Engineer: Which surface of this bacterial protein-tyrosine-phosphatase does the 63-residue minibinder cover?

The target is: MKRILFVCHGNICRSPMAEFVMKKIVADAGIADQFEIASAATSTEEIGNPVYPPARRKLAEHGISCDGKTARQITRRDYEHYDYIVAMDANNMRNLSRMLGEDKQHKISLLMNYTDHPRDVADPWYTGNFEATWQDVNDGCRGLLERIRQDLKI

The starting binder is: MNIFYNMVDKSDPDLVLMALMWQRRFEREYRKLKAAGDEEGIKKATERSFRRFEKGHKALTSQ

Backbone model:
Amino acid sequence: MKRILFVCHGNICRSPMAEFVMKKIVADAGIADQFEIASAATSTEEIGNPVYPPARRKLAEHGISCDGKTARQITRRDYEHYDYIVAMDANNMRNLSRMLGEDKQHKISLLMNYTDHPRDVADPWYTGNFEATWQDVNDGCRGLLERIRQDLKI
Amino acid sequence: MNIFYNMVDKSDPDLVLMALMWQRRFEREYRKLKAAGDEEGIKKATERSFRRFEKGHKALTSQ
């Protein structure tokens, strides 16, 4: 069992998109039962809110449901529980360091570092470009799975 | 006054939810700027919020 937690500022756009894209990717590969996948926020701003409607629509356009997801904040217990804590941008990384302290177990990483073009995933709340976010998240999640498969030799 | 609510088709629950989410964030920023007496900042934040809201609105309504 590999446990993955995606993290962004509000847990209404980028990290839920990554959660449900990754769930689809592992399901399509027939290995969903080997993964626990979730998402959380660094902030409390959106706790209890569903996925932002344009993000939900973008997922639905690609055949992916996020029904039932509501925003929550990451906890110290999450750090111990998950094997991978995957952030969207540098600001998320700074906030995780402030909230959790030093990443002694080396669990925290940036999503797009799993691709050939390391970079931040821009926040579509501000850009309005949900297709670009979906492409980044899809590419990053596929790269993450490839890294995990290499480590497990599966 | 919920300025984003007036911009959406009220019969679409997704648009209503989006407008409510934007209103909450805008009101928080507005209160900070008003407390600081920053009238030019309020104008800029309002214009910026409308432009960004329009992008999300188009993403939801365009197809």

Analyst: Its second and third helices cover a patch of target rings, including Tyr52, Pro53, Pro54, Trp125 and Tyr126, bordered by acidic Glu45 and Glu46 and basic Arg56 and Arg57. All structures and binding outcomes here are computed, not measured.

Engineer: After p.Leu17Lys + p.Arg52Lys + p.Leu60Arg, does the binder hold on more or less avidly?

Analyst: Far less avidly, by prediction, so the start remains the incumbent. No reliable pose emerges. Both leucines lay against target prolines, where charges near the target's arginines may be unwelcome, but no single mutation can be blamed.

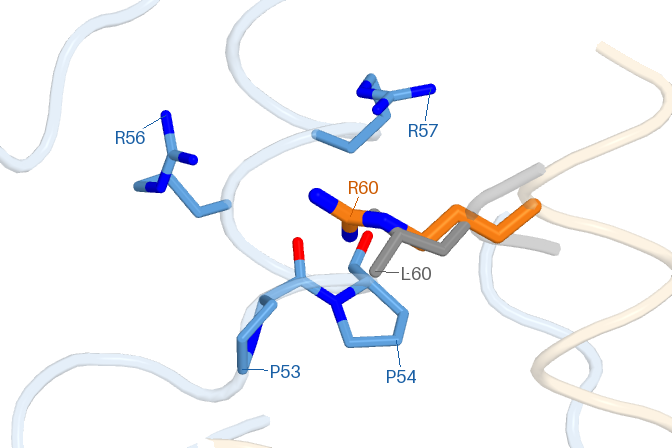
Mutation p.Leu60Arg overlaid on the earlier pose, old side chain gray, new orange, and target Pro53, Pro54, Arg56 and Arg57 blue. Each close-up shows one of several predicted models, with close polar atoms joined by dashes; the text counts only contacts that most of the models share.

Engineer: How does p.Trp22Tyr fare against the incumbent?

Analyst: It is predicted to fare worse. The tryptophan touched target Trp125 and hydrogen-bonded to target Tyr52. This candidate cannot be placed with confidence, leaving the cause unclear.

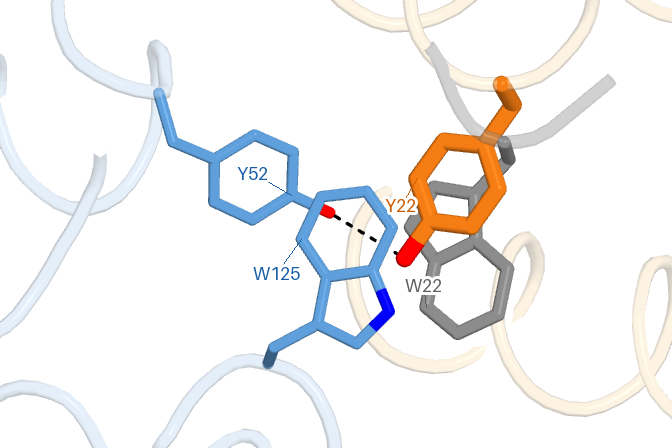
Mutation p.Trp22Tyr beside target Tyr52 and Trp125.

Engineer: Would p.Trp22Phe disrupt binding?

Analyst: No, it enhances predicted binding and becomes the incumbent. Phenylalanine gives up the hydrogen bond but still meets both target rings, while binder Asp12 gains a salt bridge to target Arg57. Since tyrosine differs only by a hydroxyl, this site may prefer wholly nonpolar groups.

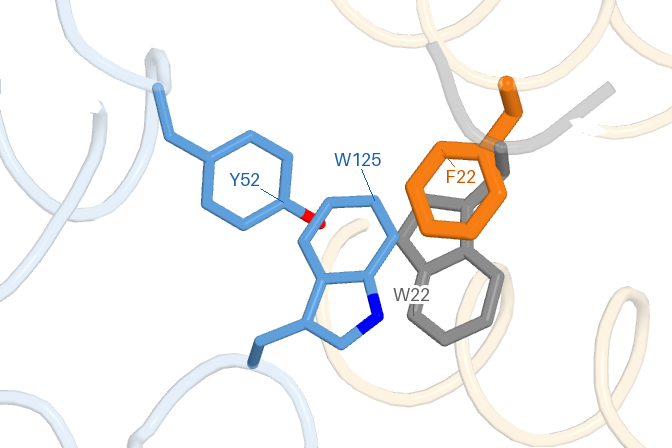
Mutation p.Trp22Phe beside target Tyr52 and Trp125.

Engineer: Does p.Arg52Ile push affinity up or down?

Analyst: Up, in the prediction, and it is kept. Both side chains reach from the third helix to target Trp125 and Tyr126. Isoleucine probably covers those rings without the cost of shielding a charge from water.

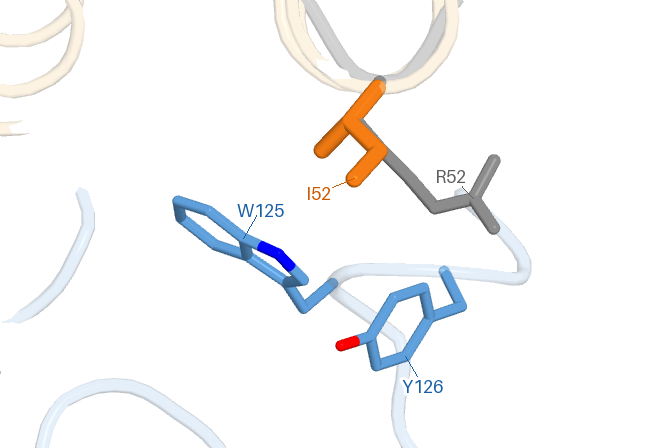
Mutation p.Arg52Ile with target Trp125 and Tyr126.

Engineer: Rate p.Met18Leu + p.Phe22Ala + p.Leu60Tyr.

Analyst: Most likely beneficial, as modelled, and all three carry forward. Binder Leu18 keeps methionine's contacts with target Tyr52, Pro53 and Pro54, while Ala22 only grazes target Trp125. Binder Tyr60 adds a hydrogen bond to target Arg57, which loses its salt bridges to the binder. That new bond may help, though the mutations' effects cannot be separated.

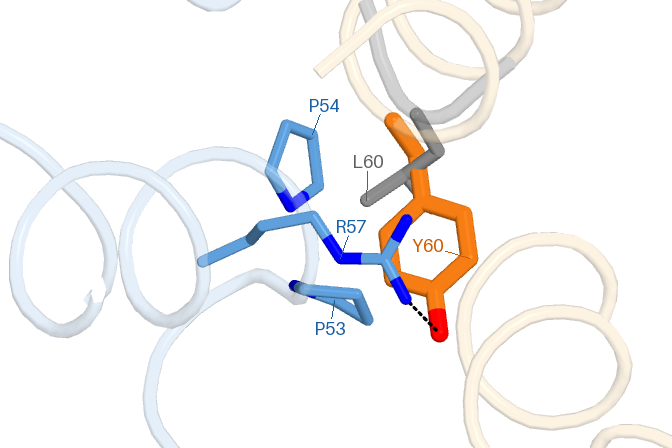
Mutation p.Leu60Tyr with target Pro53, Pro54 and Arg57.

Engineer: How does p.Ala22Glu + p.Arg25Lys stack up against the incumbent?

Analyst: Far behind on computed binding. The glutamate hydrogen-bonds to target Tyr52 and Trp125, but the lysine lacks arginine's salt bridges to target Glu45 and Glu46. Burying an acid among rings, losing those bridges, or both could be responsible.

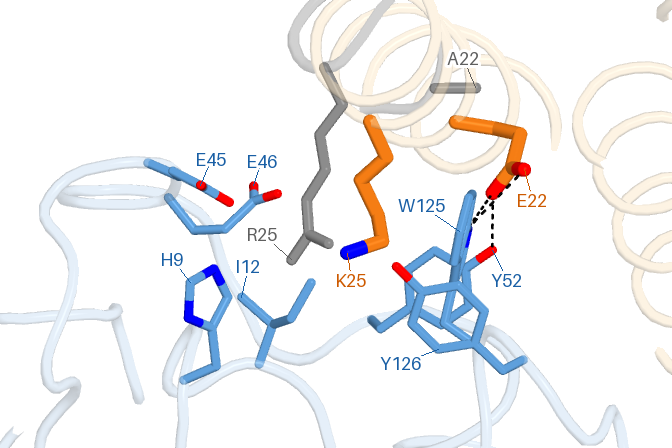
Mutations p.Ala22Glu + p.Arg25Lys near target Glu45, Glu46, Tyr52 and Trp125.

Engineer: Is binding more or less avid after p.Asp14Phe + p.Met21Tyr + p.Ala59Gly?

Analyst: Much less avid, the prediction suggests, with no dependable pose. Previously the aspartate paired with target Arg56, the methionine nestled against target Ile12, Asn49 and Tyr52, and the alanine met target Phe130. Tyrosine might crowd its site, and glycine might loosen the third helix.

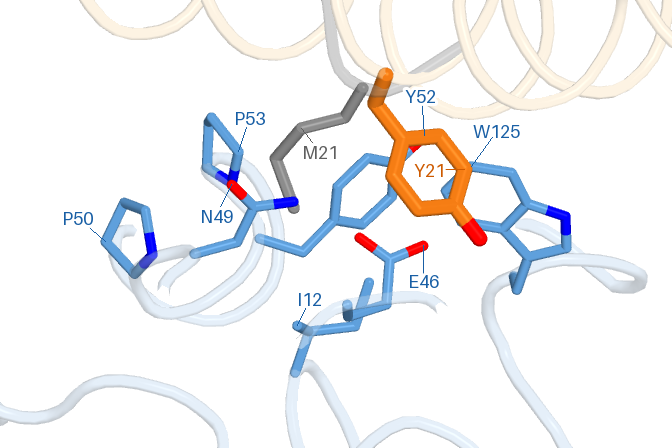
Mutation p.Met21Tyr overlaid on the earlier pose, near target Ile12, Asn49 and Tyr52.

Engineer: Briefly, how does p.Arg28Lys + p.Tyr60Asn fare?

Analyst: Worse than the incumbent, by prediction. Lysine still touches target Glu45 but drops a hydrogen bond to its backbone. Asparagine keeps the backbone hydrogen bond with target Arg57, yet loses tyrosine's packing and additional bond there. Binder Leu18 also leaves target Pro53, so thinner coverage may be the cost.

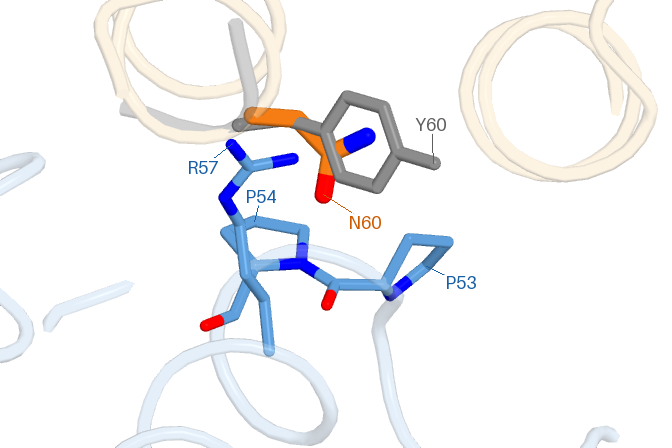
Mutation p.Tyr60Asn with target Pro53, Pro54 and Arg57.

Engineer: Would p.Leu18Met + p.Ala22Ile disrupt binding?

Analyst: No, modelled binding improves, making this candidate the incumbent. The restored methionine meets the same target residues as leucine, while isoleucine rests against target Trp125, which alanine hardly reached. Fuller nonpolar packing plausibly outweighs a lost hydrogen bond from binder Lys55 to the backbone of target Tyr126, though either mutation could contribute.

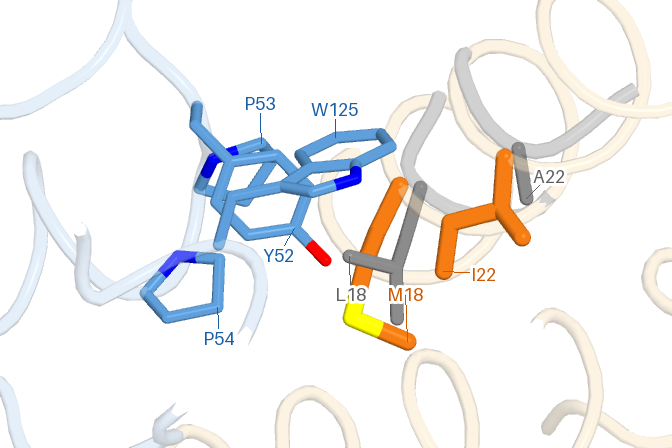
Mutations p.Leu18Met + p.Ala22Ile with target Tyr52, Pro53, Pro54 and Trp125.

Engineer: Which way does p.Ile52Arg move affinity?

Analyst: Sharply down, as computed, so isoleucine stays. Arginine still contacts target Trp125 and Tyr126, and binder Lys55 even regains its hydrogen bond. The contacts alone don't explain the drop, but it again suggests these rings favor an uncharged partner.

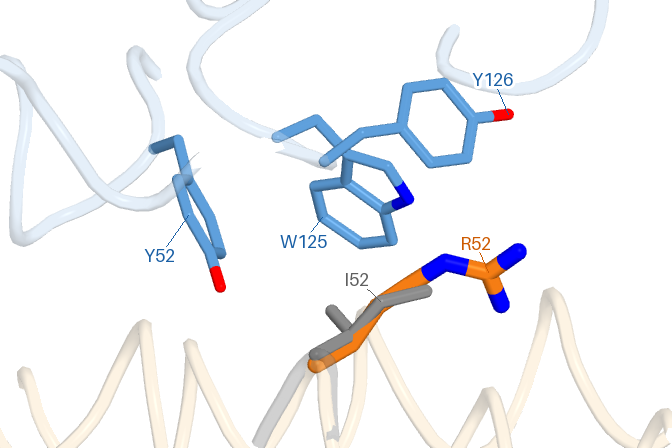
Mutation p.Ile52Arg near target Tyr52, Trp125 and Tyr126.

Engineer: How would you rate p.Met21Leu?

Analyst: Most likely neutral for predicted binding, so the incumbent stands. Leucine retains target Asn49 and Tyr52 but loses target Ile12, while binder Gln63 picks up contacts elsewhere. A similarly sized nonpolar side chain seems adequate.

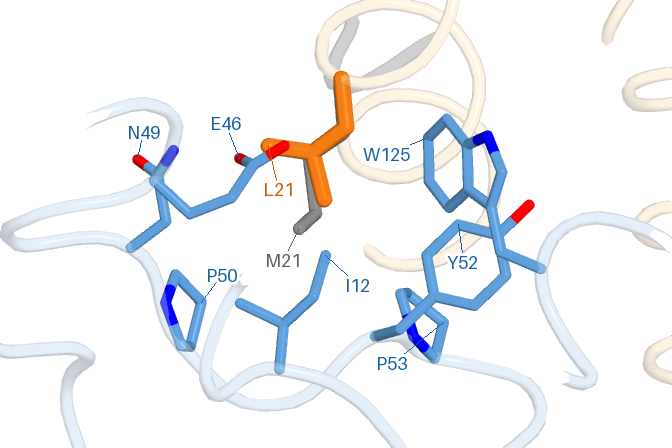
Mutation p.Met21Leu near target Ile12, Asn49 and Tyr52.

Engineer: Where does p.Arg25Lys + p.Arg28Pro stand against the incumbent?

Analyst: Behind it, in the prediction. Lysine keeps target Trp125 and the salt bridge to target Glu45, but loses the bridge to target Glu46. Proline makes no lasting contact and may distort the second helix, so either mutation could hurt.

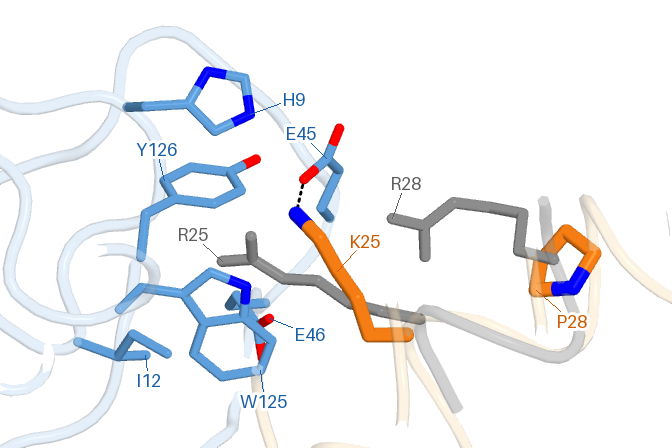
Mutations p.Arg25Lys + p.Arg28Pro near target Glu45, Glu46 and Trp125.

Engineer: With p.Met21Asp, does it bind more or less avidly?

Analyst: Far less avidly, as modelled. Aspartate abandons methionine's partners and hydrogen-bonds to target Gln73. Binder Leu17 loses target Pro53, and binder Ile22 loses target Trp125. A short, charged group apparently unsettles the surrounding nonpolar packing.

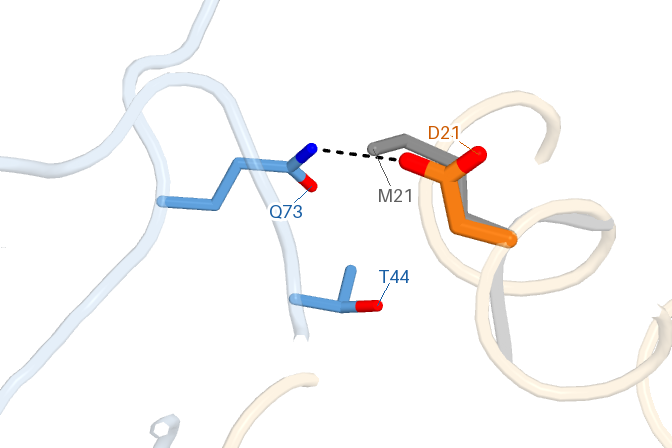
Mutation p.Met21Asp, with the earlier binder overlaid on the new pose, near target Thr44 and Gln73.

Engineer: How does the p.Met18Val + p.Tyr60Asp candidate fare?

Analyst: Its predicted binding is worse. Valine keeps methionine's partners. Aspartate forms a salt bridge with target Arg57 but gives up tyrosine's packing against that residue and target Pro53. Charge pairing may not replace a broad ring, though valine's poor fit in helices could also matter.

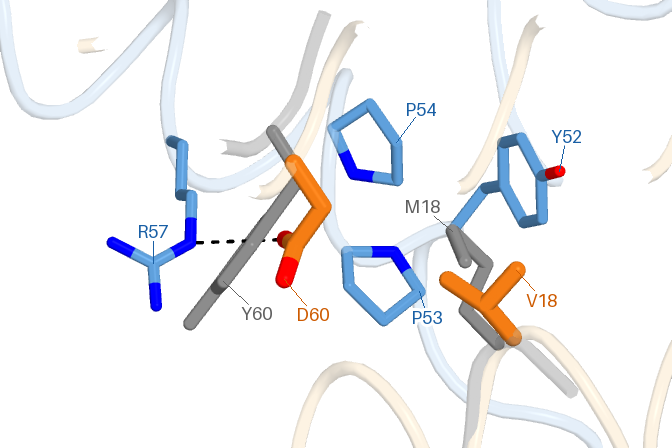
Mutations p.Met18Val + p.Tyr60Asp with target Tyr52, Pro53, Pro54 and Arg57.

Engineer: Would p.Asp14Phe alone disrupt binding?

Analyst: No, computed binding looks undisturbed, and the incumbent stays. Phenylalanine keeps target Pro53 and trades the salt bridge with target Arg56 for packing. The earlier setback involving this mutation therefore probably owed more to p.Met21Tyr, p.Ala59Gly or the combination.

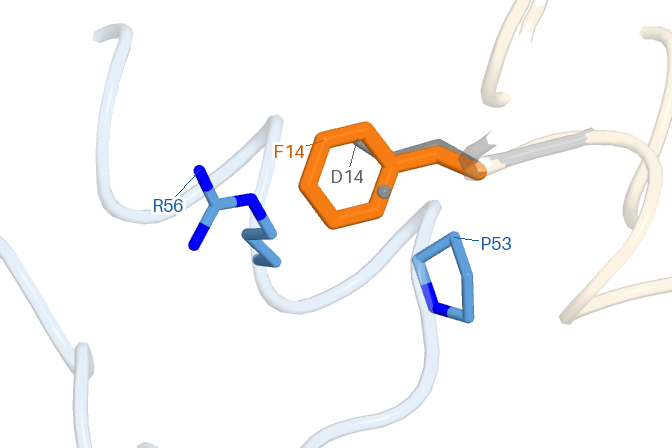
Mutation p.Asp14Phe beside target Pro53 and Arg56.

Engineer: In your view, does p.Leu17Val raise or lower affinity?

Analyst: Neither, the prediction suggests, so leucine remains. The shorter valine holds target Pro53 but no longer reaches target Pro50, a contact that seems dispensable.

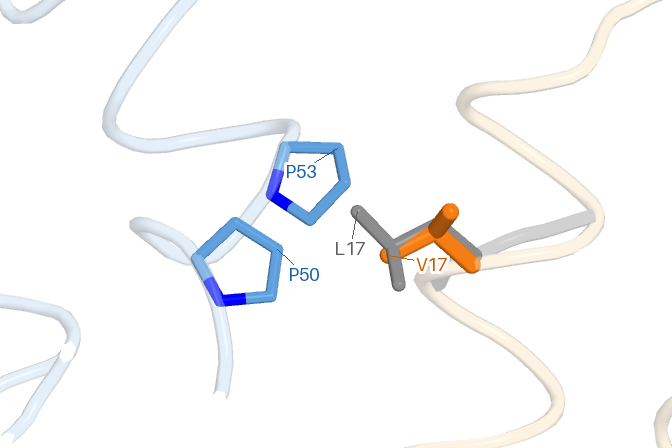
Mutation p.Leu17Val beside target Pro50 and Pro53.

Engineer: Rate p.Arg28Tyr for binding.

Analyst: It is expected to be neutral and is not kept. Arginine leaned on target Glu45, whereas tyrosine finds no consistent partner, implying that this contact adds little.

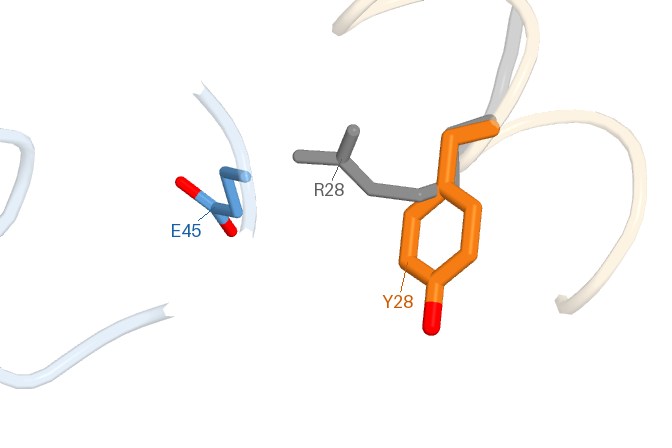
Mutation p.Arg28Tyr near target Glu45.

Engineer: Which candidate is best overall?

Analyst: The one carrying p.Trp22Ile + p.Arg52Ile + p.Leu60Tyr, predicted to bind far better than the start.

Its sequence is: MNIFYNMVDKSDPDLVLMALMIQRRFEREYRKLKAAGDEEGIKKATERSFRIFEKGHKAYTSQ

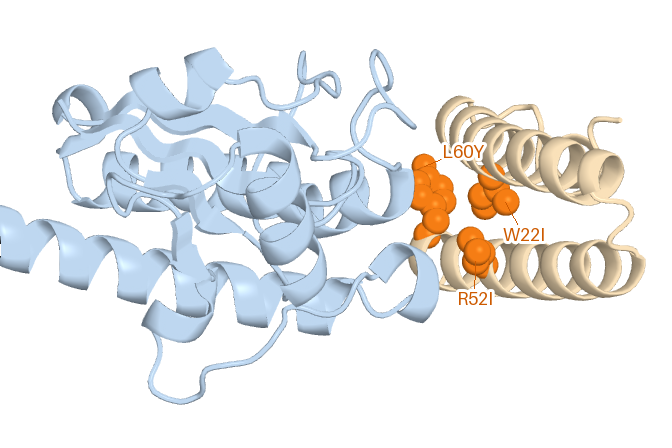
The final complex, target pale blue and binder pale orange, with side chains that differ from the start as orange spheres.

Engineer: So what does this target want from a binder?

Analyst: The predictions favor nonpolar cover for its rings. The clearest cases are isoleucine at binder position 52, against target Trp125 and Tyr126, and methionine or leucine at binder position 21, against target Tyr52. Binder position 22 appears to suit phenylalanine or isoleucine.

With less certainty, since the evidence comes from combined mutations, they favor binder Met18 and Tyr60 over the target's prolines, with the tyrosine also bonding to target Arg57, and binder Arg25 bridging target Glu45 and Glu46. Binder positions 14, 17 and 28 tolerate some change.

They argue against charge at binder positions 21 and 52, and probably against polar groups at 22, small polar residues at 60, and proline or glycine within the contact helices. An extra hydrogen bond or salt bridge does not by itself mean stronger predicted binding.